Scientist: The target is a sigma-70 family RNA polymerase sigma factor from Eubacteriales.

Target sequence: MTDYNKVEELLEEYANLDIEIKGLEYQIKIEGVKGISYNDMPGSPLPSNKSPIENELNKIRKLKDDKLYLEIKKEAIDNMLRILDESEHKLIILKYIKKLSNQQIASQMHMHENSISNKKKNILIKLYPYAMKHKLIKS

Starting binder sequence: SESADSIEGQLKSAVSRGGARGGAAFAERVAAEGTLDDLKELRYALKDPELIRALYRRVFPDEDPEEISAESADELRKKFIRRLYARAVARASQ

The two are predicted to dock like this:
Amino acid sequence: MTDYNKVEELLEEYANLDIEIKGLEYQIKIEGVKGISYNDMPGSPLPSNKSPIENELNKIRKLKDDKLYLEIKKEAIDNMLRILDESEHKLIILKYIKKLSNQQIASQMHMHENSISNKKKNILIKLYPYAMKHKLIKS
Amino acid sequence: SESADSIEGQLKSAVSRGGARGGAAFAERVAAEGTLDDLKELRYALKDPELIRALYRRVFPDEDPEEISAESADELRKKFIRRLYARAVARASQ
Repeated sequence: MTDYNKVEELLEEYANLDIEIKGLEYQIKIEGVKGISYNDMPGSPLPSNKSPIENELNKIRKLKDDKLYLEIKKEAIDNMLRILDESEHKLIILKYIKKLSNQQIASQMHMHENSISNKKKNILIKLYPYAMKHKLIKS
Repeated sequence: SESADSIEGQLKSAVSRGGARGGAAFAERVAAEGTLDDLKELRYALKDPELIRALYRRVFPDEDPEEISAESADELRKKFIRRLYARAVARASQ
């Protein structure tokens, strides 16, 4: 119960998920162009025991699988965060997405800096059972 | 970890011992007891199109068998994992 560091690691990953998903989308597009090039090659082999097109399709499938995993993980974290009230959610955004210092967060939220650290810890503890419910960490 | 202890090794063992029924029970246990990382490993381990269809039919028997047969194995595999996850989260909310 007391090890909320796993939730903090999830929030640190969460900040990067949109960028990672977009990167995979771009990689999938690039691999699709390569598949078109194979089809345009003079004397392009239609099915044999070894096919560059089959290898390319397997690579695209793996990229799509990786993207799907990240999309599900992002959705799970989004759902976990829905249990937070407005001020709790704002603190999480400022701390983990915008990566502001506790002093900067305290200024924007009109709180004392010491209170930011305590509020963050209480949020992480609150999120822990929901991280387990959404299969983000092991019980 | 050893191949026998991996999700893939455990799936192969469950199918070897109990056929599609064994594989389906294992997949359901992964969703109920594991994490998203375990479901990712399960998705990767599901390589045989006919096994994928057999597991899907057993775990989700209310879905139209003609639609299961008509859908590509890749799409069915993704749908299987998403439905397993959604059901596990829904049951955890009760």

The structures and binding effects here, however plausible, are computed rather than measured.

Which direction does binding move with the binder swaps G34P and R77E?

Colleague: Sharply downward in the prediction, with no reliable bound structure. Gly34, in a loop, only grazed the target's Lys135, while Arg77, on helix 6, formed a salt bridge with its Asp65. Proline could strain the loop and glutamate could repel Asp65, but this mutant can't separate the two.

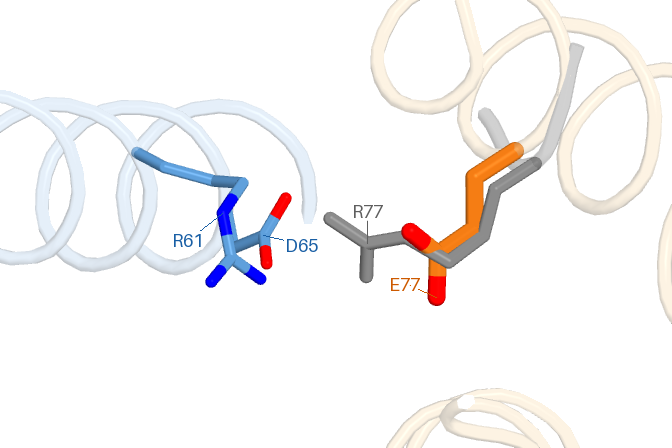
R77E overlaid on the earlier pose near target Arg61 and Asp65, with the old side chain gray, the new one orange and target residues blue. Dashes in these pictures mark polar contacts in a single prediction; the text follows the consensus of the predictions, so the two can differ.

Scientist: Does K40H leave binding unchanged?

Colleague: No, predicted binding goes up greatly, and this becomes the running best. On helix 3, Lys40 rested against the target's Tyr69. Histidine keeps that contact, adds packing against its Asp65 and Asp66, and hydrogen-bonds to Asp66. A compact polar ring seems to suit a patch that is both aromatic and acidic. Nearby, the binder's backbone gains hydrogen bonds to target Arg61, though its Arg43 loses a salt bridge to Asp65.

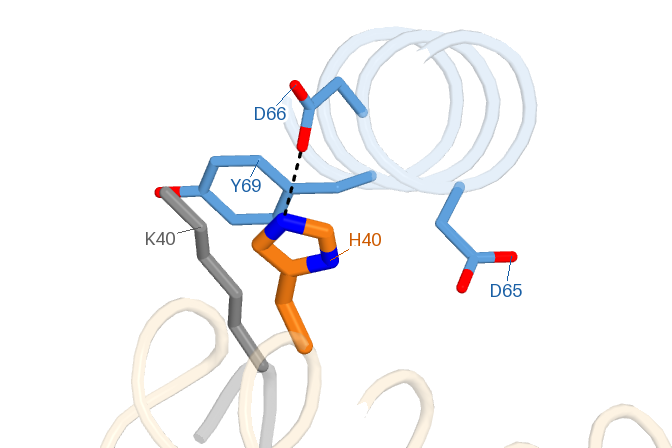
K40H beside target Asp65, Asp66 and Tyr69.

Scientist: Briefly, what is the expected effect of R43L with Y44E?

Colleague: They are expected to enhance binding, and both carry forward. Also on helix 3, Arg43 lay against the target's Leu68; leucine, a natural hydrophobic partner, covers both that residue and Asp65. Tyr44 contacted the target's Arg61 and Lys62, whereas glutamate makes a salt bridge with Lys62, at the price of sitting near Asp66. Either swap could supply the gain.

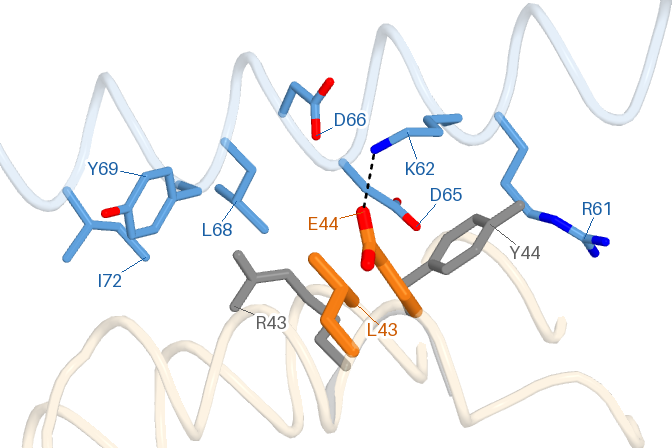
R43L and Y44E with target residues including Lys62, Asp65, Asp66 and Leu68.

Scientist: Which way does Y85N move binding?

Colleague: Far downward, by prediction, and no convincing complex emerges. The binder's Tyr85, on helix 6, lies against the target's Ile72, His134 and Lys135 and hydrogen-bonds to the His134 backbone. Asparagine can form hydrogen bonds too, but probably lacks the reach and broad face to span that site.

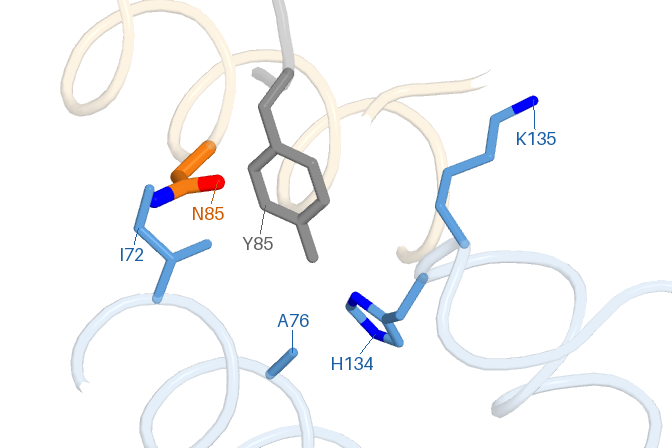
Y85N overlaid on the earlier pose near target Ile72, His134 and Lys135.

Scientist: Does binding stay the same with E44K and A70L?

Colleague: No, modelled binding goes up, giving a new running best. Lysine at 44 still touches the target's Asp65, giving up glutamate's salt bridge with Lys62 but also its unfavorable closeness to Asp66. That trade may help. Position 70, on helix 5, has no consistent target contact before or after, though an indirect contribution from leucine remains possible.

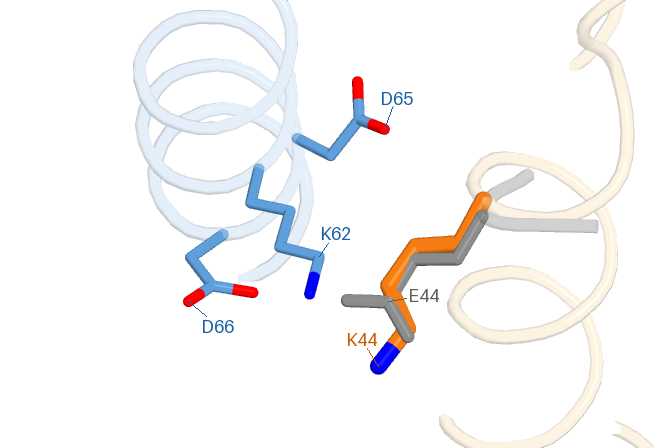
E44K near target Lys62, Asp65 and Asp66.

Scientist: In short, what should H40K and L43K do?

Colleague: They are expected to diminish binding greatly, so neither stays. Lys40 pairs with the target's Asp66 and Lys43 with its Asp65, but the histidine's packing on Asp66 and the leucine's contact with Leu68 disappear. The binder's Arg77 also loses its salt bridge to Asp65. New charge pairs apparently don't make up for a close fit here.

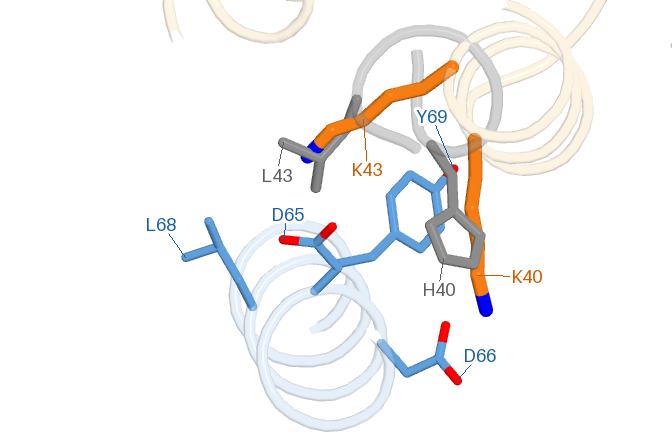
H40K and L43K facing target Asp65, Asp66, Leu68 and Tyr69.

Scientist: Where does binding go with K44R and Y85L?

Colleague: Steeply downward, in the model. Arg44 keeps the contact with the target's Asp65 and adds a salt bridge to Asp66, but approaches the like-charged Lys62. Leu85 retains only target Lys135, losing Ile72, His134 and the hydrogen bond. Given the asparagine result, I suspect the missing tyrosine, although arginine may contribute.

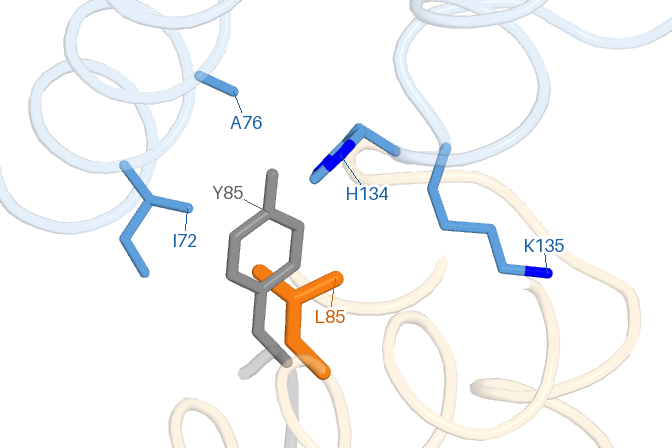
Y85L near target Ile72, His134 and Lys135.

Scientist: Do T35G and K78Y leave binding unchanged?

Colleague: No, computed binding falls a long way. Thr35, in the loop before helix 3, rested on the target's Lys138; glycine hardly reaches it and may loosen the loop. On helix 6, Tyr78 preserves the lysine's contact with target Leu68 and adds a hydrogen bond to Asp65, while the binder's Tyr85 slips off target His134. Either swap could be responsible.

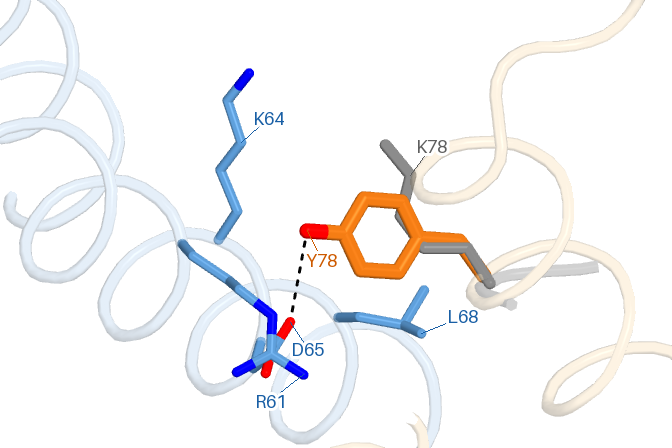
K78Y near target Asp65 and Leu68.

Scientist: What is the expected effect of I81T plus V89A?

Colleague: Much weaker binding is expected, and the binder finds no dependable placement. Both sit on helix 6, where Ile81 only brushed the target's Ile72 and Val89 nestled against its Lys133 and His134. Trimming hydrophobic side chains on both sides of the binder's Tyr85 may undermine that patch, but their shares are unknown.

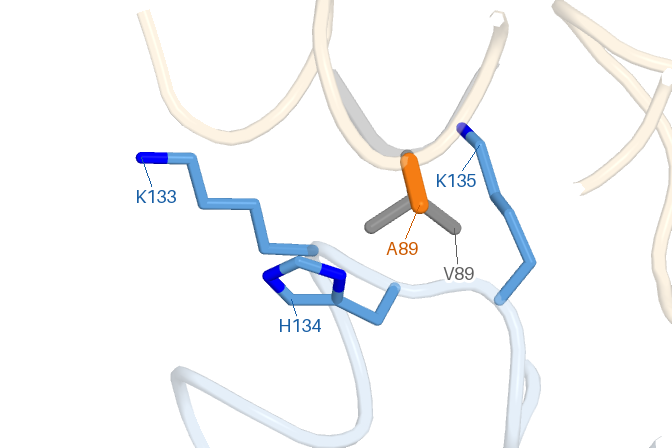
V89A beside target Lys133, His134 and Lys135.

Scientist: Which direction does binding take with E33N and I81L?

Colleague: Nowhere much; the prediction stays flat and the running best stands. On helix 2, position 33 loses a faint contact with the target's Lys138. Leu81 engages its Leu68 and Ile72 more fully than isoleucine did, and the binder's Asp74 gains a salt bridge to target Lys64. However, binder Tyr85 leaves target Lys135 and binder Ser93 loses its hydrogen bond to target Lys133, so gains and losses may cancel.

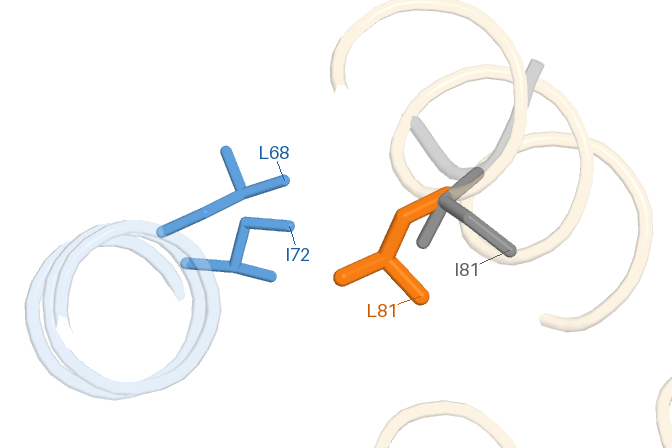
I81L beside target Leu68 and Ile72.

Scientist: Is binding unchanged with L43Y and R82L?

Colleague: No, it is predicted to drop heavily. Tyr43 touches the target's Asp65 and Leu68, as leucine did. On helix 6, Arg82 lay along its Leu68 and Ile72 and formed salt bridges with Glu71 and Glu75; Leu82 keeps only Ile72. Arginine's long stem and charged tip look well matched to that hydrophobic patch with an acidic rim, though the bulkier Tyr43 could also hurt.

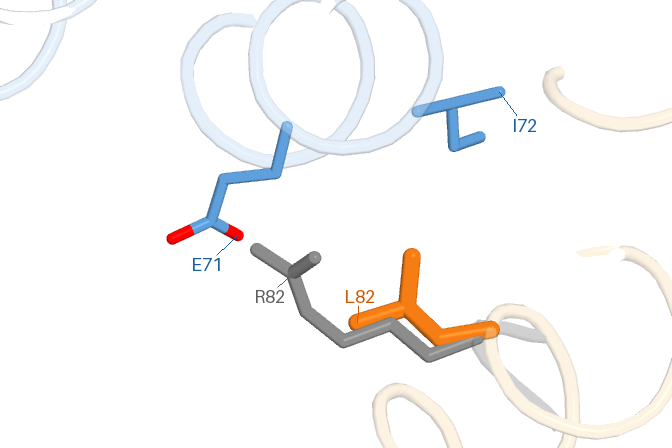
R82L near target Glu71 and Ile72, with the old binder overlaid on the new pose.

Scientist: Briefly, what should R77L do?

Colleague: It is expected to have essentially no effect, and isn't kept. Leucine gives up the salt bridge with the target's Asp65, but also removes a positive charge beside its Arg61, which it now just skims. Those changes may offset each other, so the salt bridge appears dispensable.

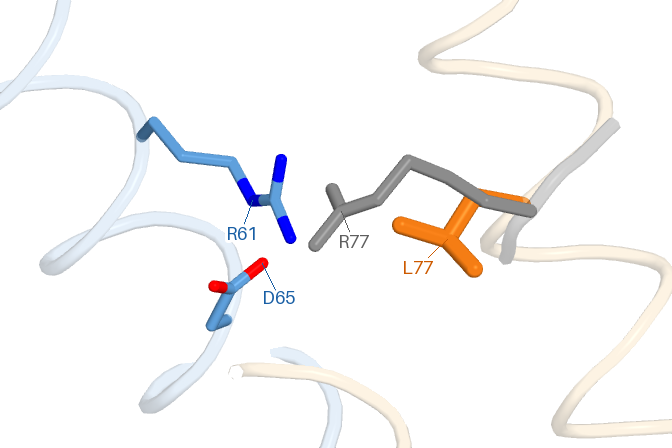
R77L near target Arg61 and Asp65.

Scientist: And which way does binding move with R77E alone?

Colleague: Strongly downward, as modelled. Glutamate reverses the arginine's relationships, pairing with the target's Arg61 while putting negative charge near Asp65. The binder's Tyr85 also loses contact with target His134. Since neutral leucine is tolerated, the trouble is probably the added acid rather than the absent arginine.

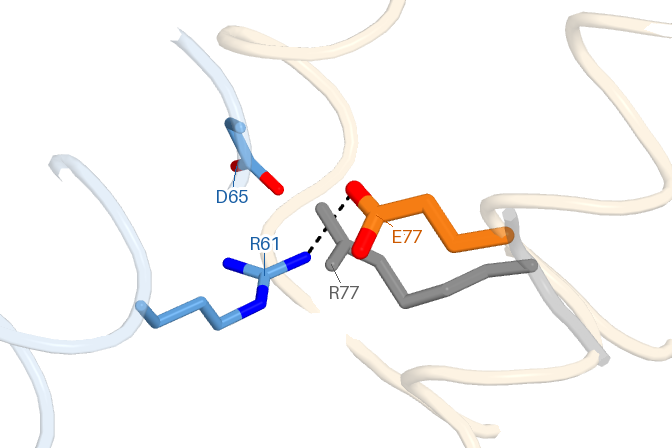
R77E near target Arg61 and Asp65.

Scientist: Does A31R leave binding as it is?

Colleague: No, predicted binding goes down sharply. On helix 2, alanine and arginine alike only graze the target's Lys135, so the local contacts don't explain it. Elsewhere, binder Tyr85 loses Lys135 and binder Ser93 loses its bond to target Lys133, but those losses also accompanied the neutral E33N and I81L mutant.

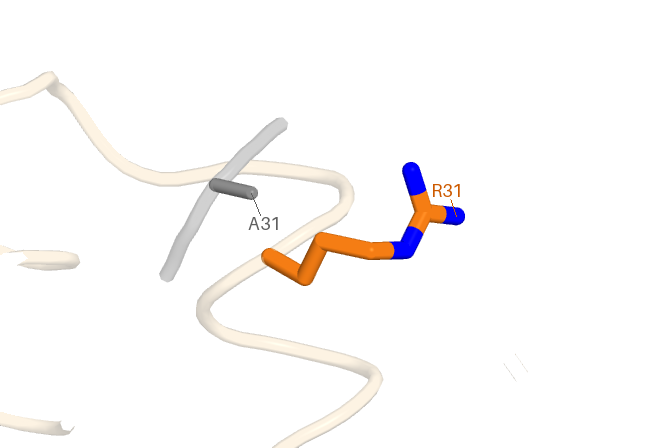
A31R with the old binder overlaid on the new pose and no target residue close enough to draw.

Scientist: What effect is expected from A92N?

Colleague: Practically none is expected, so alanine stays. Near the end of helix 6, asparagine keeps the alanine's contact with the target's Lys133 and adds a hydrogen bond to its backbone. At the interface's edge, such a bond may do little more than replace one with water.

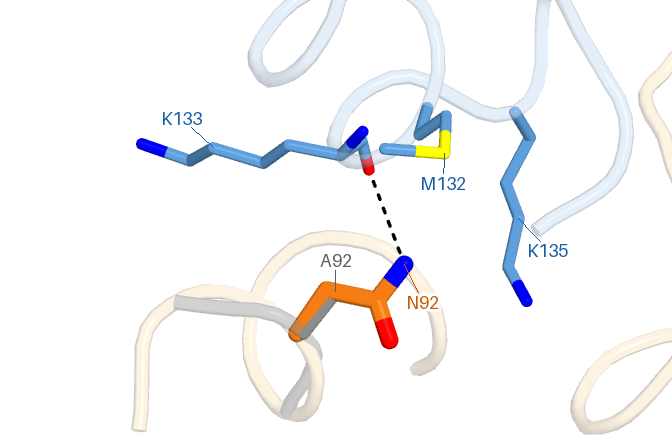
A92N near target Met132, Lys133 and Lys135.

Scientist: Which direction does binding move with H40K by itself?

Colleague: Far downward in the prediction. Lysine still touches the target's Tyr69 and makes a salt bridge with Asp66, but loses the histidine's snug contact there, and the binder's Leu36 comes away from Tyr69. This mirrors the earlier gain from K40H and suggests that the ring's fit matters more than a full charge.

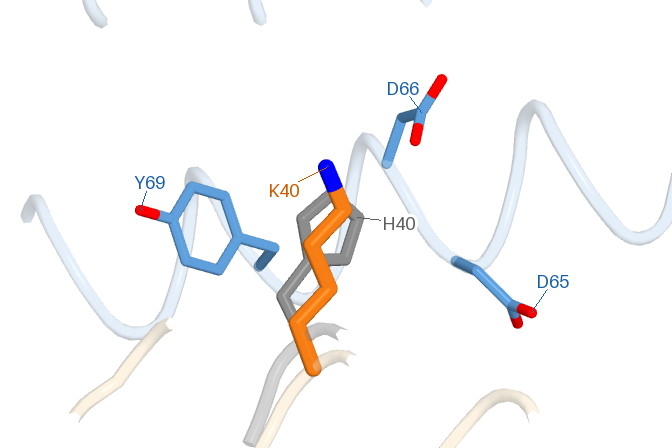
H40K beside target Asp65, Asp66 and Tyr69.

Scientist: Do H40N and Y85H leave binding unchanged?

Colleague: No, computed binding goes down substantially. Asn40 keeps the target's Tyr69 but loses Asp66. His85 still meets its Ile72 and Lys135, but neither touches His134 nor bonds to its backbone. Each replacement seems too short for the original job, though I can't divide the loss between them.

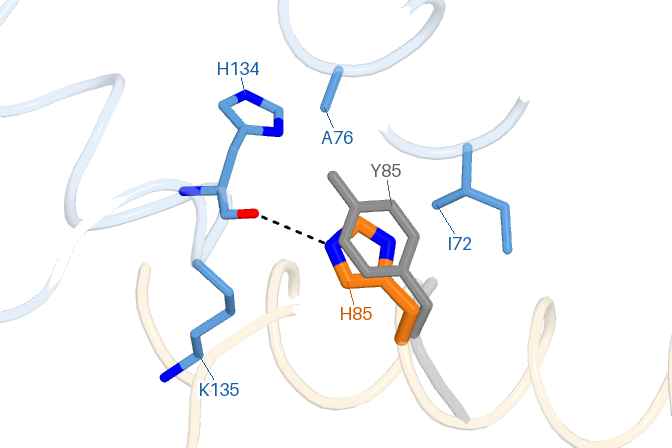
Y85H near target Ile72, His134 and Lys135.

Scientist: In brief, what should D37I with R77W do?

Colleague: They are expected to diminish binding severely, leaving no trustworthy bound arrangement. Asp37, on helix 3, touched the target's Tyr69 and made a hydrogen bond to it that an isoleucine side chain can't form. Tryptophan may crowd the space by target Arg61 and Asp65 where leucine was tolerated. Neither swap is isolated here.

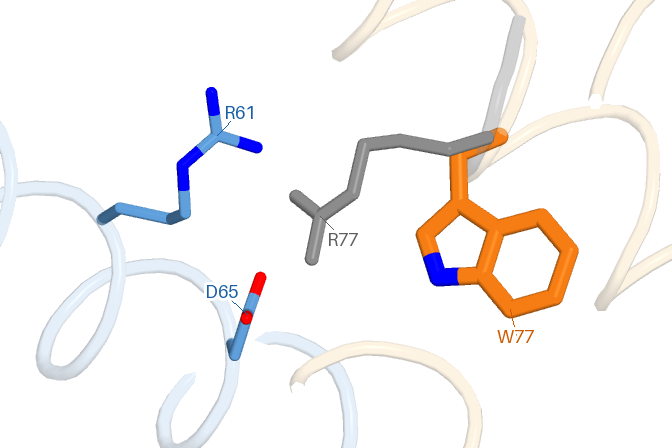
R77W overlaid on the earlier pose near target Arg61 and Asp65.

Scientist: Where does Y85G take binding?

Colleague: Far downward, by prediction, again without a credible complex. Glycine removes the ring that spanned the target's Ile72, His134 and Lys135, along with the hydrogen bond, and may destabilize helix 6. Like the other replacements here, it points to a need for tyrosine's size and reach.

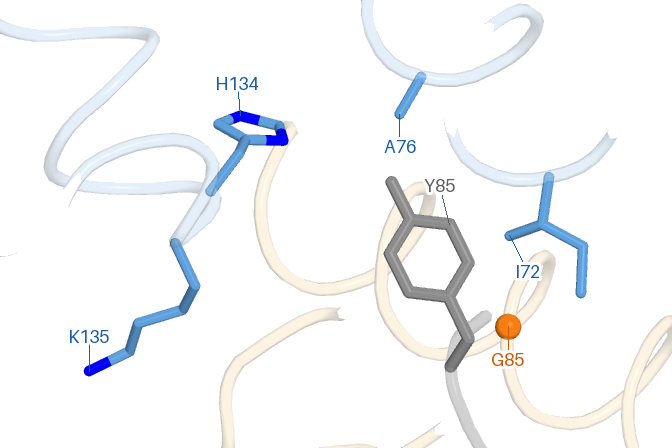
Y85G overlaid on the earlier pose near target Ile72, His134 and Lys135.

Scientist: Which design is best overall?

Colleague: The one carrying K40H, R43L, Y44K and A70L relative to the start. It is predicted to bind far better, with a confidently modelled interface.

Final binder sequence: SESADSIEGQLKSAVSRGGARGGAAFAERVAAEGTLDDLHELLKALKDPELIRALYRRVFPDEDPEEISLESADELRKKFIRRLYARAVARASQ

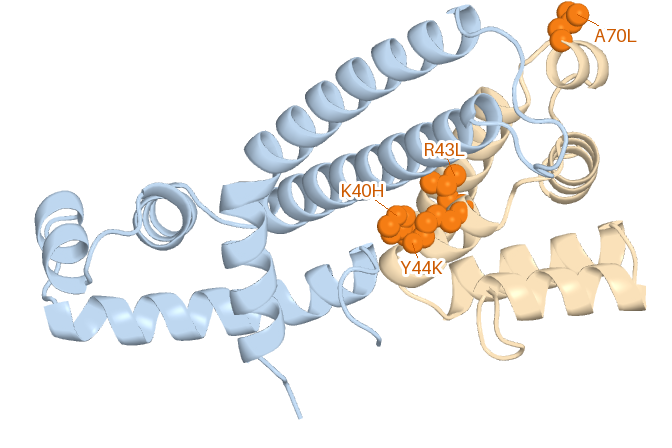
The whole final complex, with the target pale blue, the binder pale orange and side chains that differ from the start as orange spheres.

Scientist: So what does this target want from a binder?

Colleague: The predictions favor helices 3 and 6 covering the target's Asp65 to Glu75 stretch and its Lys133 to Lys135 segment. The clearest preferences are histidine at binder position 40, against target Asp66 and Tyr69, and tyrosine at 85, linking target Ile72 to His134 and Lys135.

With less certainty, since their swaps came in pairs, they favor leucine at 43 against target Leu68, lysine at 44 by Asp65, a hydrogen-bonding residue at 37 for Tyr69, arginine at 82 for Glu71 and Glu75, and hydrophobic bulk at 81 and 89. Position 77 accepts arginine or leucine, and 92 alanine or asparagine.

They argue against glutamate at 77, arginine at 31, lysine at 40 and smaller residues at 85. On this surface, an extra salt bridge or hydrogen bond is not expected to repay the loss of a close fit.